The target is a DUF4248 domain-containing protein from Bacteroides.

Target sequence: MENHCIEEPFIIRSYRKSELAHLYNPDMPLVPAMRKMRYWIQRNPELYEAMYRSGEARGDHRYTRRQVRLIVETLGEP

Starting antibody Fv (heavy chain H: and light chain L:, each numbered sequentially): VH: EVQLVESGGGVVQPGGSLRLSCVASGFTFSNYNMNWVRQAPGKGLEWVAFVWRSGNYQYYAESVRGRFTISRDDSKNTVFLQMDSLRPEDTAIYYCAKEKRSSRGPPDEDVLDHWGQGTLVTVSS VL: QSALTQPASVSGSPGQSITISCTGTSSDVGDLDYVSWYRQHPGEAPKAIIFDVSKRPSGISNRFSGSKFGNTASLTISGLQAEDEADYYCAAFAPPNRALFGGGTKVTVL

Computed backbone of the complex, before any changes:
Amino acid sequence: MENHCIEEPFIIRSYRKSELAHLYNPDMPLVPAMRKMRYWIQRNPELYEAMYRSGEARGDHRYTRRQVRLIVETLGEP
Amino acid sequence: EVQLVESGGGVVQPGGSLRLSCVASGFTFSNYNMNWVRQAPGKGLEWVAFVWRSGNYQYYAESVRGRFTISRDDSKNTVFLQMDSLRPEDTAIYYCAKEKRSSRGPPDEDVLDHWGQGTLVTVSS
Amino acid sequence: QSALTQPASVSGSPGQSITISCTGTSSDVGDLDYVSWYRQHPGEAPKAIIFDVSKRPSGISNRFSGSKFGNTASLTISGLQAEDEADYYCAAFAPPNRALFGGGTKVTVL
Repeated sequence: MENHCIEEPFIIRSYRKSELAHLYNPDMPLVPAMRKMRYWIQRNPELYEAMYRSGEARGDHRYTRRQVRLIVETLGEP
Repeated sequence: EVQLVESGGGVVQPGGSLRLSCVASGFTFSNYNMNWVRQAPGKGLEWVAFVWRSGNYQYYAESVRGRFTISRDDSKNTVFLQMDSLRPEDTAIYYCAKEKRSSRGPPDEDVLDHWGQGTLVTVSS
Repeated sequence: QSALTQPASVSGSPGQSITISCTGTSSDVGDLDYVSWYRQHPGEAPKAIIFDVSKRPSGISNRFSGSKFGNTASLTISGLQAEDEADYYCAAFAPPNRALFGGGTKVTVL
């Protein structure tokens, strides 16, 4: 009898914003999950400033690998 | 138990200055954001100022921006509100309030979970 | 101008349930996913009674419940008691870090 203890390990890479939001809140509809992610970032001024220091657009549909690393270092892995 | 004790209120003329202090105990002060909230006599609650746990980021209500300065000294477990150029409409009880959310993990507990009993500021000729 | 709108007063008889609404009036607070509620008895500091829409801090009676539909949050007090007579405020954190309060609702127990 085999137990699957497999949740896939989280990998630091670029993600679509919708994809990362789903990973943090898998039981939530996607639009609310994305709104929650933006809220979490905006409520953390150290994270917000670091994420957008290099001119990344807030309207991009993806987080870069650098941004994902910052998010994970601040909020923990999903 | 968490305690927040405000002091420094008093009566001052318009254009004057006051410095409020809020001494905290019962929690690891340096992990938590702090806020000032005021209540004019017979009126509702009005948020005044916020200071991030590190002290490096501050935000203010538009009604006080440029006149009030929030700061914190973690070695004294104290948050301050320096109030300059005071106006009669600044008359209120000023409360110090702690955010429940700590410095780690998702900010999923957004509430002012502990409040002091307030200190009265009266700005009157 | 309050970004959150509450009725000025609500009343009920002992044992009844009452509901206080809190409606977002701007895009900054319109989703209300993190609304909190505070009770203030006369002469006292506010006390948090609900956070994250529906969660109760330790020590808060389960007679207090919260919910949300669209841009309107609701606080329900069931089994109304004399000690529930107080002012009630909703609040939300508007990015970046503004704590915006509703105008408050006076609850009267008849």

All structures and binding effects described here are computed, not measured.

## Mutant 1: L:D33K

L:D33K reverses the charge of L:Asp33 in CDR-L1, which forms a salt bridge with target Arg35. Following this mutation, the complex is predicted to be much less stable than that of the starting design, which remains the current lead. The mutant cannot be placed reliably on the target. A lysine here would forfeit the salt bridge and probably repel the arginine.

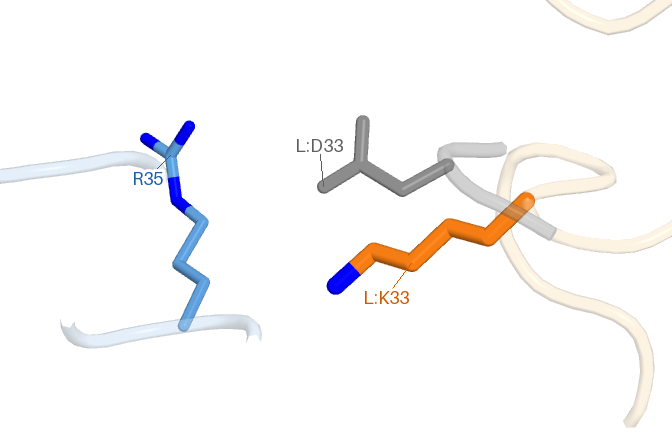
L:D33K is shown beside target Arg35, with the old side chain in gray, the new one in orange and the target in blue. In every panel, a dashed line is a polar contact in that particular model; only those that persist from model to model count as bonds in the text.

## Mutant 2: H:W52R, L:Y34L, L:S54T, L:P95V

H:W52R replaces a CDR-H2 tryptophan lying against target Asn44, Pro45 and Glu46. L:Y34L removes a ring that contacts target Lys36 and Tyr39 and hydrogen-bonds to Trp40. L:P95V alters a contact with target Gln42, and L:S54T changes a CDR-L2 residue with no regular partner on the target.

Against the target, this form is predicted to perform far worse than the current lead. No dependable binding geometry emerges. The loss of aromatic surface is a plausible cause, but the mutations cannot be assessed separately.

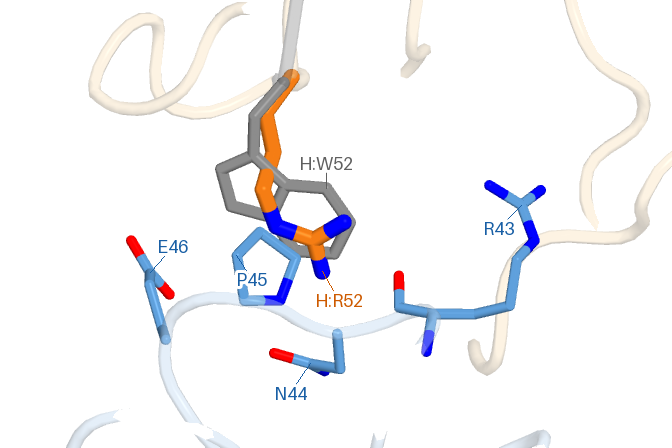
H:W52R is superimposed on the earlier design's pose, beside target Arg43, Asn44, Pro45 and Glu46.

## Mutant 3: H:Y59I

H:Y59I puts a branched aliphatic residue in place of a CDR-H2 tyrosine that only grazes target Pro45. The variant is expected to show weaker binding than the current lead. Its position on the target is uncertain, and so marginal a contact does not explain the decline.

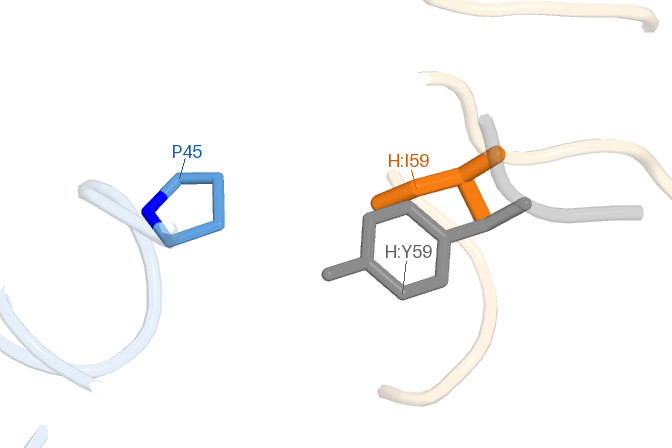
H:Y59I is shown with target Pro45.

## Mutant 4: H:Y57E

H:Y57E replaces a CDR-H2 tyrosine that rests on target Pro45 and Glu46 and hydrogen-bonds to Glu49. Following this mutation, the modelled complex is far less stable than that of the current lead. The new contacts cannot be assigned, but glutamate offers no ring to cover the proline and would bring negative charge to an already acidic patch.

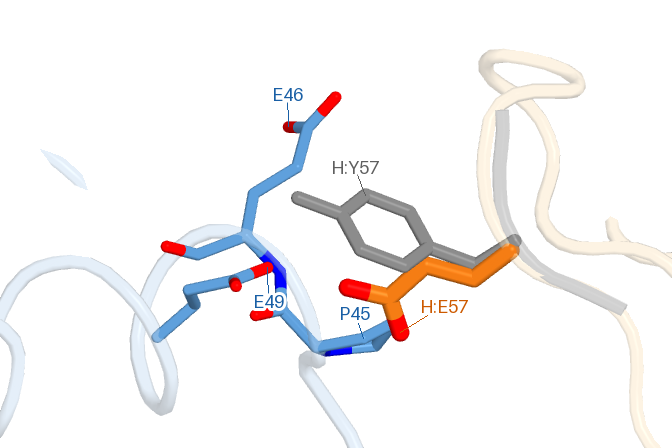
H:Y57E is overlaid on the earlier design's pose, with target Pro45, Glu46 and Glu49.

## Mutant 5: L:P95N

L:P95N exchanges the CDR-L3 proline next to target Gln42 for a more flexible, polar residue. This form is computed to perform worse against the target than the current lead.

L:Asn95 keeps the contact and adds a hydrogen bond to target Gln42, while L:Asn97 gains one to that residue's backbone. These gains do not account for the result. Proline may hold the loop in a useful shape, and exposed hydrogen bonds often yield little because they replace bonds to water.

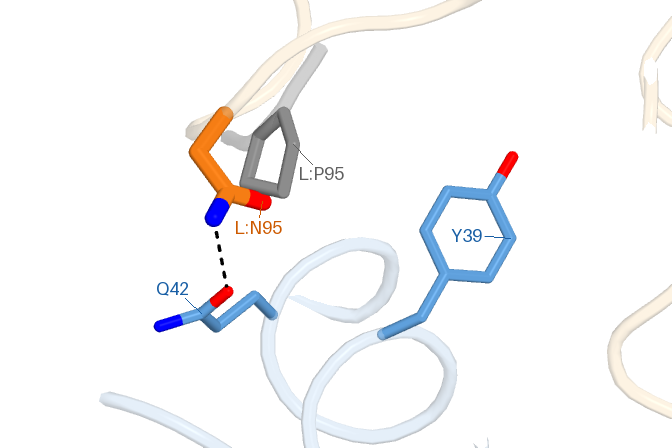
L:P95N is shown with target Tyr39 and Gln42.

## Mutant 6: H:Y57H, H:R101Y, H:P107W, L:F93D

H:Y57H shrinks the ring that meets target Pro45, Glu46 and Glu49. In CDR-H3, H:R101Y removes a positive charge near target Arg43, and H:P107W enlarges a residue touching target Trp40. L:F93D substitutes an acid for a ring lying against target Tyr39 and Arg43.

The variant is predicted to bind much more weakly than the current lead. With no well-defined complex, the cause stays open, although a bulky tryptophan or a partly buried aspartate could each disturb the fit.

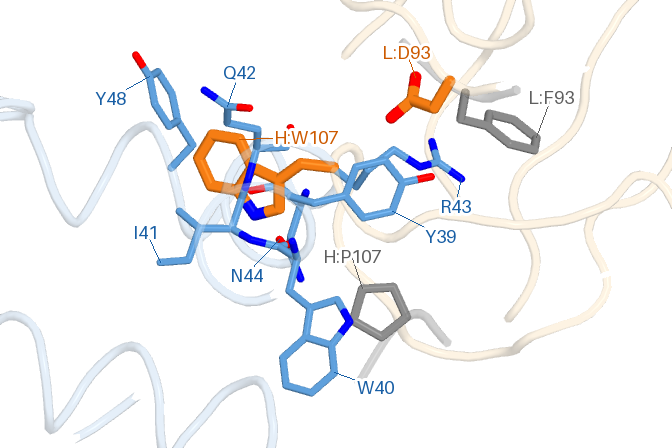
H:P107W and L:F93D are mapped onto the earlier design's pose, near target residues including Tyr39, Trp40 and Arg43.

## Mutant 7: H:Y57N, H:P106A, H:P107L, H:D110S

H:Y57N removes the ring over target Pro45 and Glu46, while H:P106A and H:P107L replace the prolines against target Trp40. H:D110S removes an aspartate that hydrogen-bonds to target Tyr39 and pairs with Arg43.

Following these mutations, the complex is expected to be far less stable than that of the current lead. The binding mode is unresolved. Lost packing, a lost salt bridge and a looser CDR-H3 may all contribute.

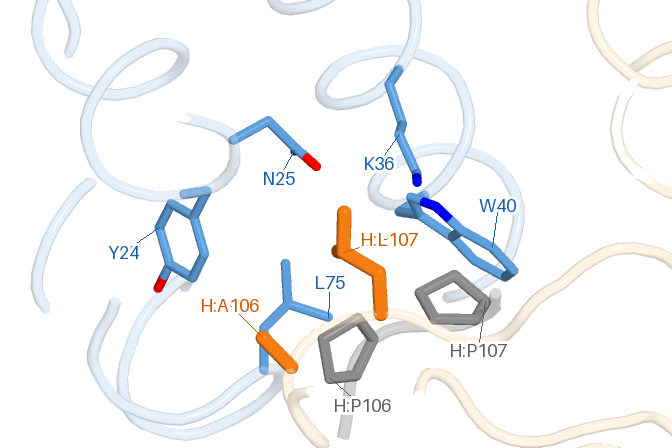
H:P107L and H:P106A are shown with target Tyr24, Asn25, Lys36, Trp40 and Leu75.

## Mutant 8: H:D110F, L:Y34F, L:F93V, L:N97P

H:D110F removes the carboxylate that engages target Tyr39 and Arg43, and L:Y34F removes the hydroxyl bonded to target Trp40. In CDR-L3, L:F93V shortens a residue touching target Tyr39 and Arg43, while L:N97P replaces a hydrogen-bond partner of that arginine. Against the target, this form is predicted to perform worse than the current lead.

H:Phe110, L:Val93, L:Pro97 and H:Trp52 now surround target Arg43, with L:Pro97 bonding to it through the backbone. The H:Asp110 salt bridge is gone, however, as is the contact of L:Pro95 with target Gln42. Nonpolar packing seems a poor substitute for pairing the arginine's charge, though this mutant does not isolate that effect.

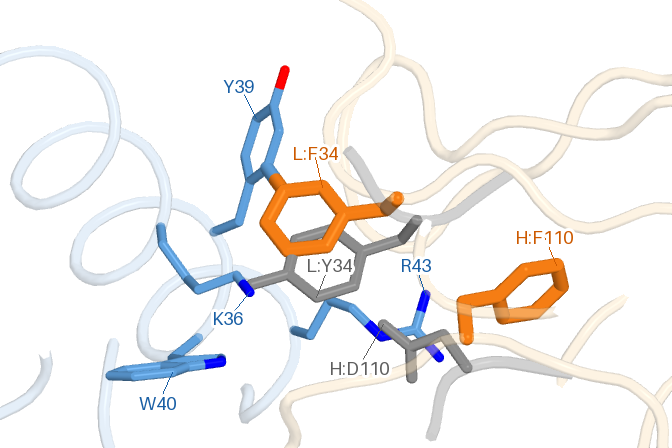
L:Y34F and H:D110F are shown with target Lys36, Tyr39, Trp40 and Arg43.

## Mutant 9: H:Y57R

H:Y57R places a positive charge where the tyrosine meets target Pro45, Glu46 and Glu49. The variant is expected to show much weaker binding than the current lead. It adopts no trustworthy orientation, even though arginine could in principle pair with the glutamates. Since both charges fare badly here, the tyrosine's flat ring and hydroxyl probably matter more than charge complementarity.

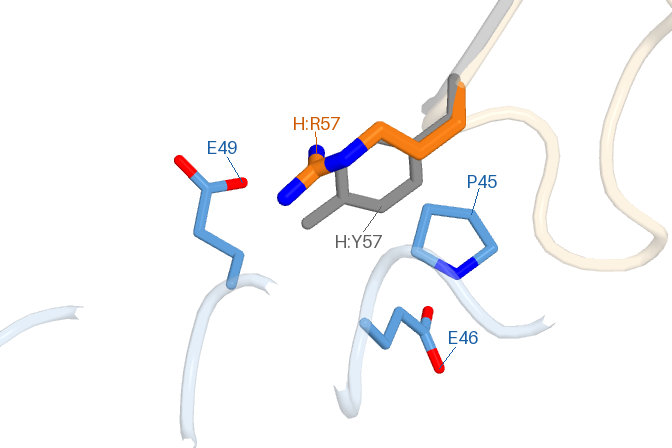
H:Y57R is superimposed on the earlier design's pose, beside target Pro45, Glu46 and Glu49.

## Mutant 10: H:Y57L, L:Y34F, L:F93V, L:P95I

H:Y57L and L:Y34F replace the tyrosines that hydrogen-bond to target Glu49 and Trp40, respectively. L:F93V trims the side chain against target Tyr39 and Arg43, and L:P95I replaces the proline at target Gln42.

Following these mutations, the computed complex is much less stable than that of the current lead. Its contacts are too uncertain to describe. L:Y34F and L:F93V also occur in mutant 8, which loses less, so the changes at H:Tyr57 and L:Pro95 are reasonable suspects.

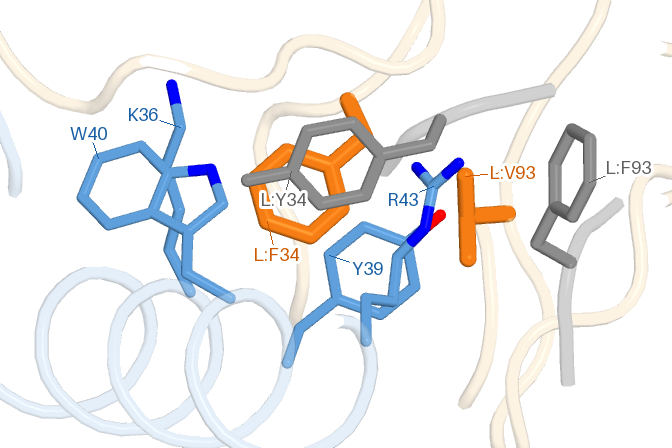
L:Y34F and L:F93V are shown with target Lys36, Tyr39, Trp40 and Arg43.

## Mutant 11: L:N97Q

L:N97Q lengthens the CDR-L3 amide that hydrogen-bonds to target Arg43. This form is predicted to perform about on a par with the current lead, and the mutation is not carried forward.

L:Gln97 keeps that bond, lies against the arginine and reaches the backbone of target Gln42. Elsewhere, H:Trp52 gains a hydrogen bond to target Glu46, but L:Asp33 loses its salt bridge with target Arg35. The gains and the loss may roughly cancel.

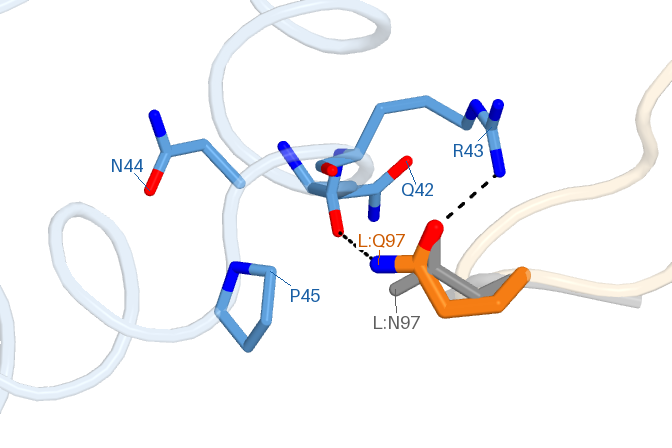
L:N97Q is shown with target Gln42, Arg43, Asn44 and Pro45.

## Mutant 12: H:W52R, H:R53M, H:P106W, L:F93Y

H:W52R removes the indole against target Asn44, Pro45 and Glu46, and H:R53M changes a neighbor with no persistent target contact. H:P106W adds bulk beside target Trp40, while L:F93Y adds a hydroxyl to the ring at target Tyr39 and Arg43.

The variant is expected to bind more weakly than the current lead. No clear bound arrangement is obtained. It shares H:W52R with mutant 2, which suggests a role for the tryptophan, although neither mutant tests it alone.

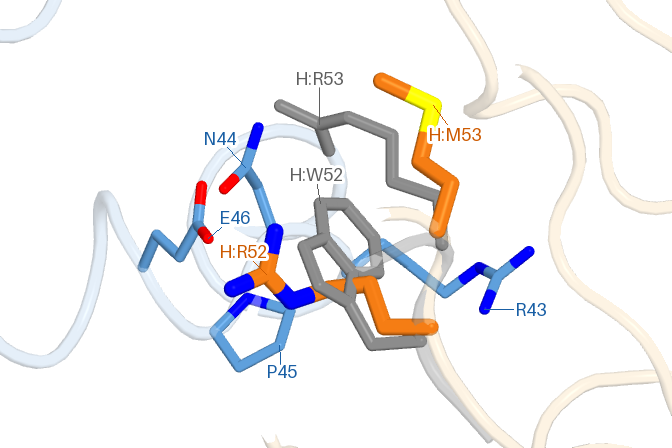
H:W52R and H:R53M are overlaid on the earlier design's pose, with target Arg43, Asn44, Pro45 and Glu46.

## Mutant 13: H:G105S

H:G105S adds a small polar side chain to a CDR-H3 glycine that brushes target Thr74 and Leu75. Following this mutation, the complex is predicted to be more stable, and the mutant becomes the current lead.

H:Ser105 makes only a glancing contact with target Trp40, while target Lys36 now lies against H:Pro107 instead of L:Tyr34. Direct contacts hardly explain the gain. Serine allows fewer backbone conformations than glycine and may favor a suitable loop shape.

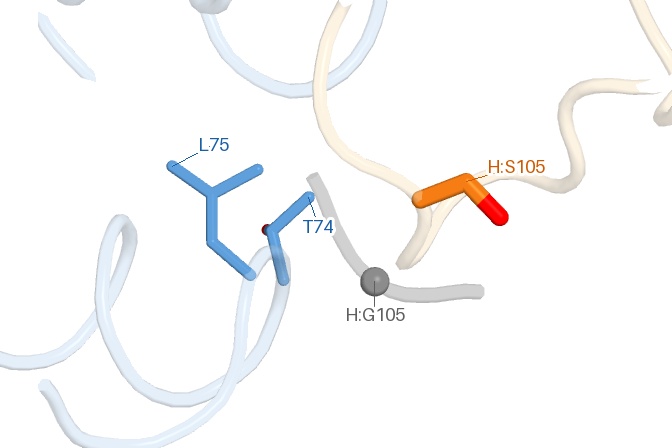
H:G105S is shown with target Thr74 and Leu75.

## Mutant 14: H:R101Y, H:P106R, L:G30R, L:Y34N

On the H:G105S background, H:R101Y removes the like charge near target Arg43, and H:P106R replaces a proline against target Trp40. In CDR-L1, L:Y34N shortens a residue now resting on target Tyr39, and L:G30R alters one with no consistent target contact. Against the target, this form is predicted to perform better than the current lead and replaces it, with all four mutations retained.

H:Tyr101 lies against target Arg43, plausibly turning repulsion into favorable packing. H:Arg106 extends across target Tyr24, Trp40 and Leu75 and hydrogen-bonds to the backbone of Leu75 and Glu77, an arrangement suited to a long side chain tipped with donors. H:Asp108 also engages target Trp40, and H:Pro107 exchanges target Lys36 for Arg43. L:Asn34 still touches target Tyr39, whereas L:Arg30 finds no lasting partner. The contacts point to CDR-H3, but no single mutation can be credited.

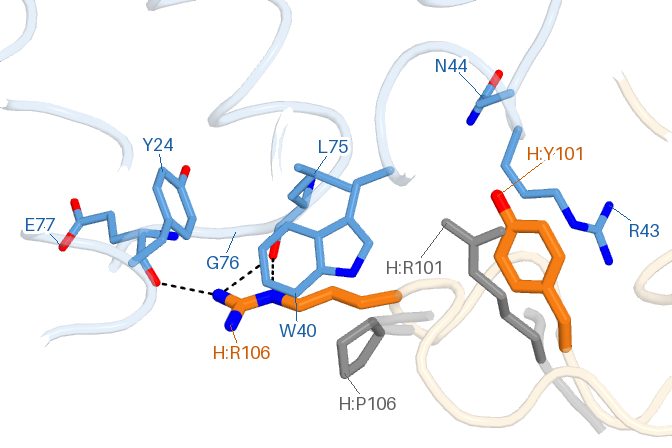
H:P106R and H:R101Y are shown with target residues including Tyr24, Trp40, Arg43, Leu75 and Glu77.

## Mutant 15: L:N34G

L:N34G deletes the newly introduced side chain that touches target Tyr39. The variant is expected to show binding roughly equal to that of the current lead, which is kept. L:Gly34 has no sustained contact with the target, suggesting that the asparagine contributes little in this background.

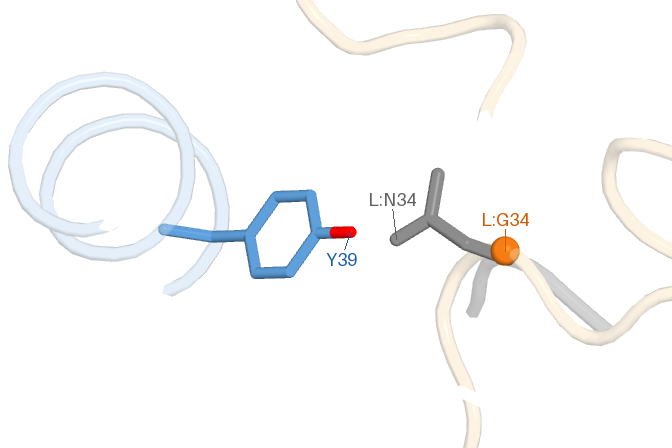
L:N34G is shown with target Tyr39.

## Final design and target preferences

The best design is mutant 14, carrying H:R101Y, H:G105S, H:P106R, L:G30R and L:Y34N. It is predicted to bind far better than the starting Fv, although its modelled interface is only moderately certain.

Final sequence: VH: EVQLVESGGGVVQPGGSLRLSCVASGFTFSNYNMNWVRQAPGKGLEWVAFVWRSGNYQYYAESVRGRFTISRDDSKNTVFLQMDSLRPEDTAIYYCAKEKYSSRSRPDEDVLDHWGQGTLVTVSS VL: QSALTQPASVSGSPGQSITISCTGTSSDVRDLDNVSWYRQHPGEAPKAIIFDVSKRPSGISNRFSGSKFGNTASLTISGLQAEDEADYYCAAFAPPNRALFGGGTKVTVL

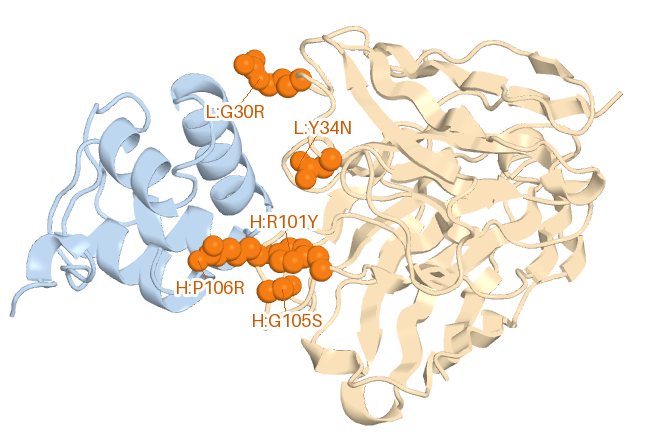
The final complex is shown with the target in pale blue, the binder in pale orange and the side chains that differ from the start as orange spheres.

The predictions favor aromatic CDR-H2 residues over target Pro45 and Glu46, most clearly H:Tyr57, which also bonds to target Glu49, and probably H:Trp52. They also favor acids facing the target's basic residues: L:Asp31 and L:Asp33 at Arg35, H:Asp108 at Lys36, and H:Glu99 and H:Asp110 at Arg43. Of these acids, only L:Asp33 is tested alone.

In CDR-H3, the preferred combination is serine rather than glycine at H:105, a neutral aromatic at H:101 beside target Arg43, and a long hydrogen-bond donor at H:106 that spans target Trp40 and reaches the backbone of Leu75 and Glu77. In the light chain, L:Phe93 and L:Pro95 supply packing, L:97 accepts either amide, and L:34 appears to need little side chain in the final background.

The predictions argue against a charge of either sign at H:57, a positive residue facing target Arg35, isoleucine at H:59 and trading L:Pro95 for extra hydrogen bonds. More tentatively, they disfavor replacing the polar partners of target Arg43 with nonpolar side chains.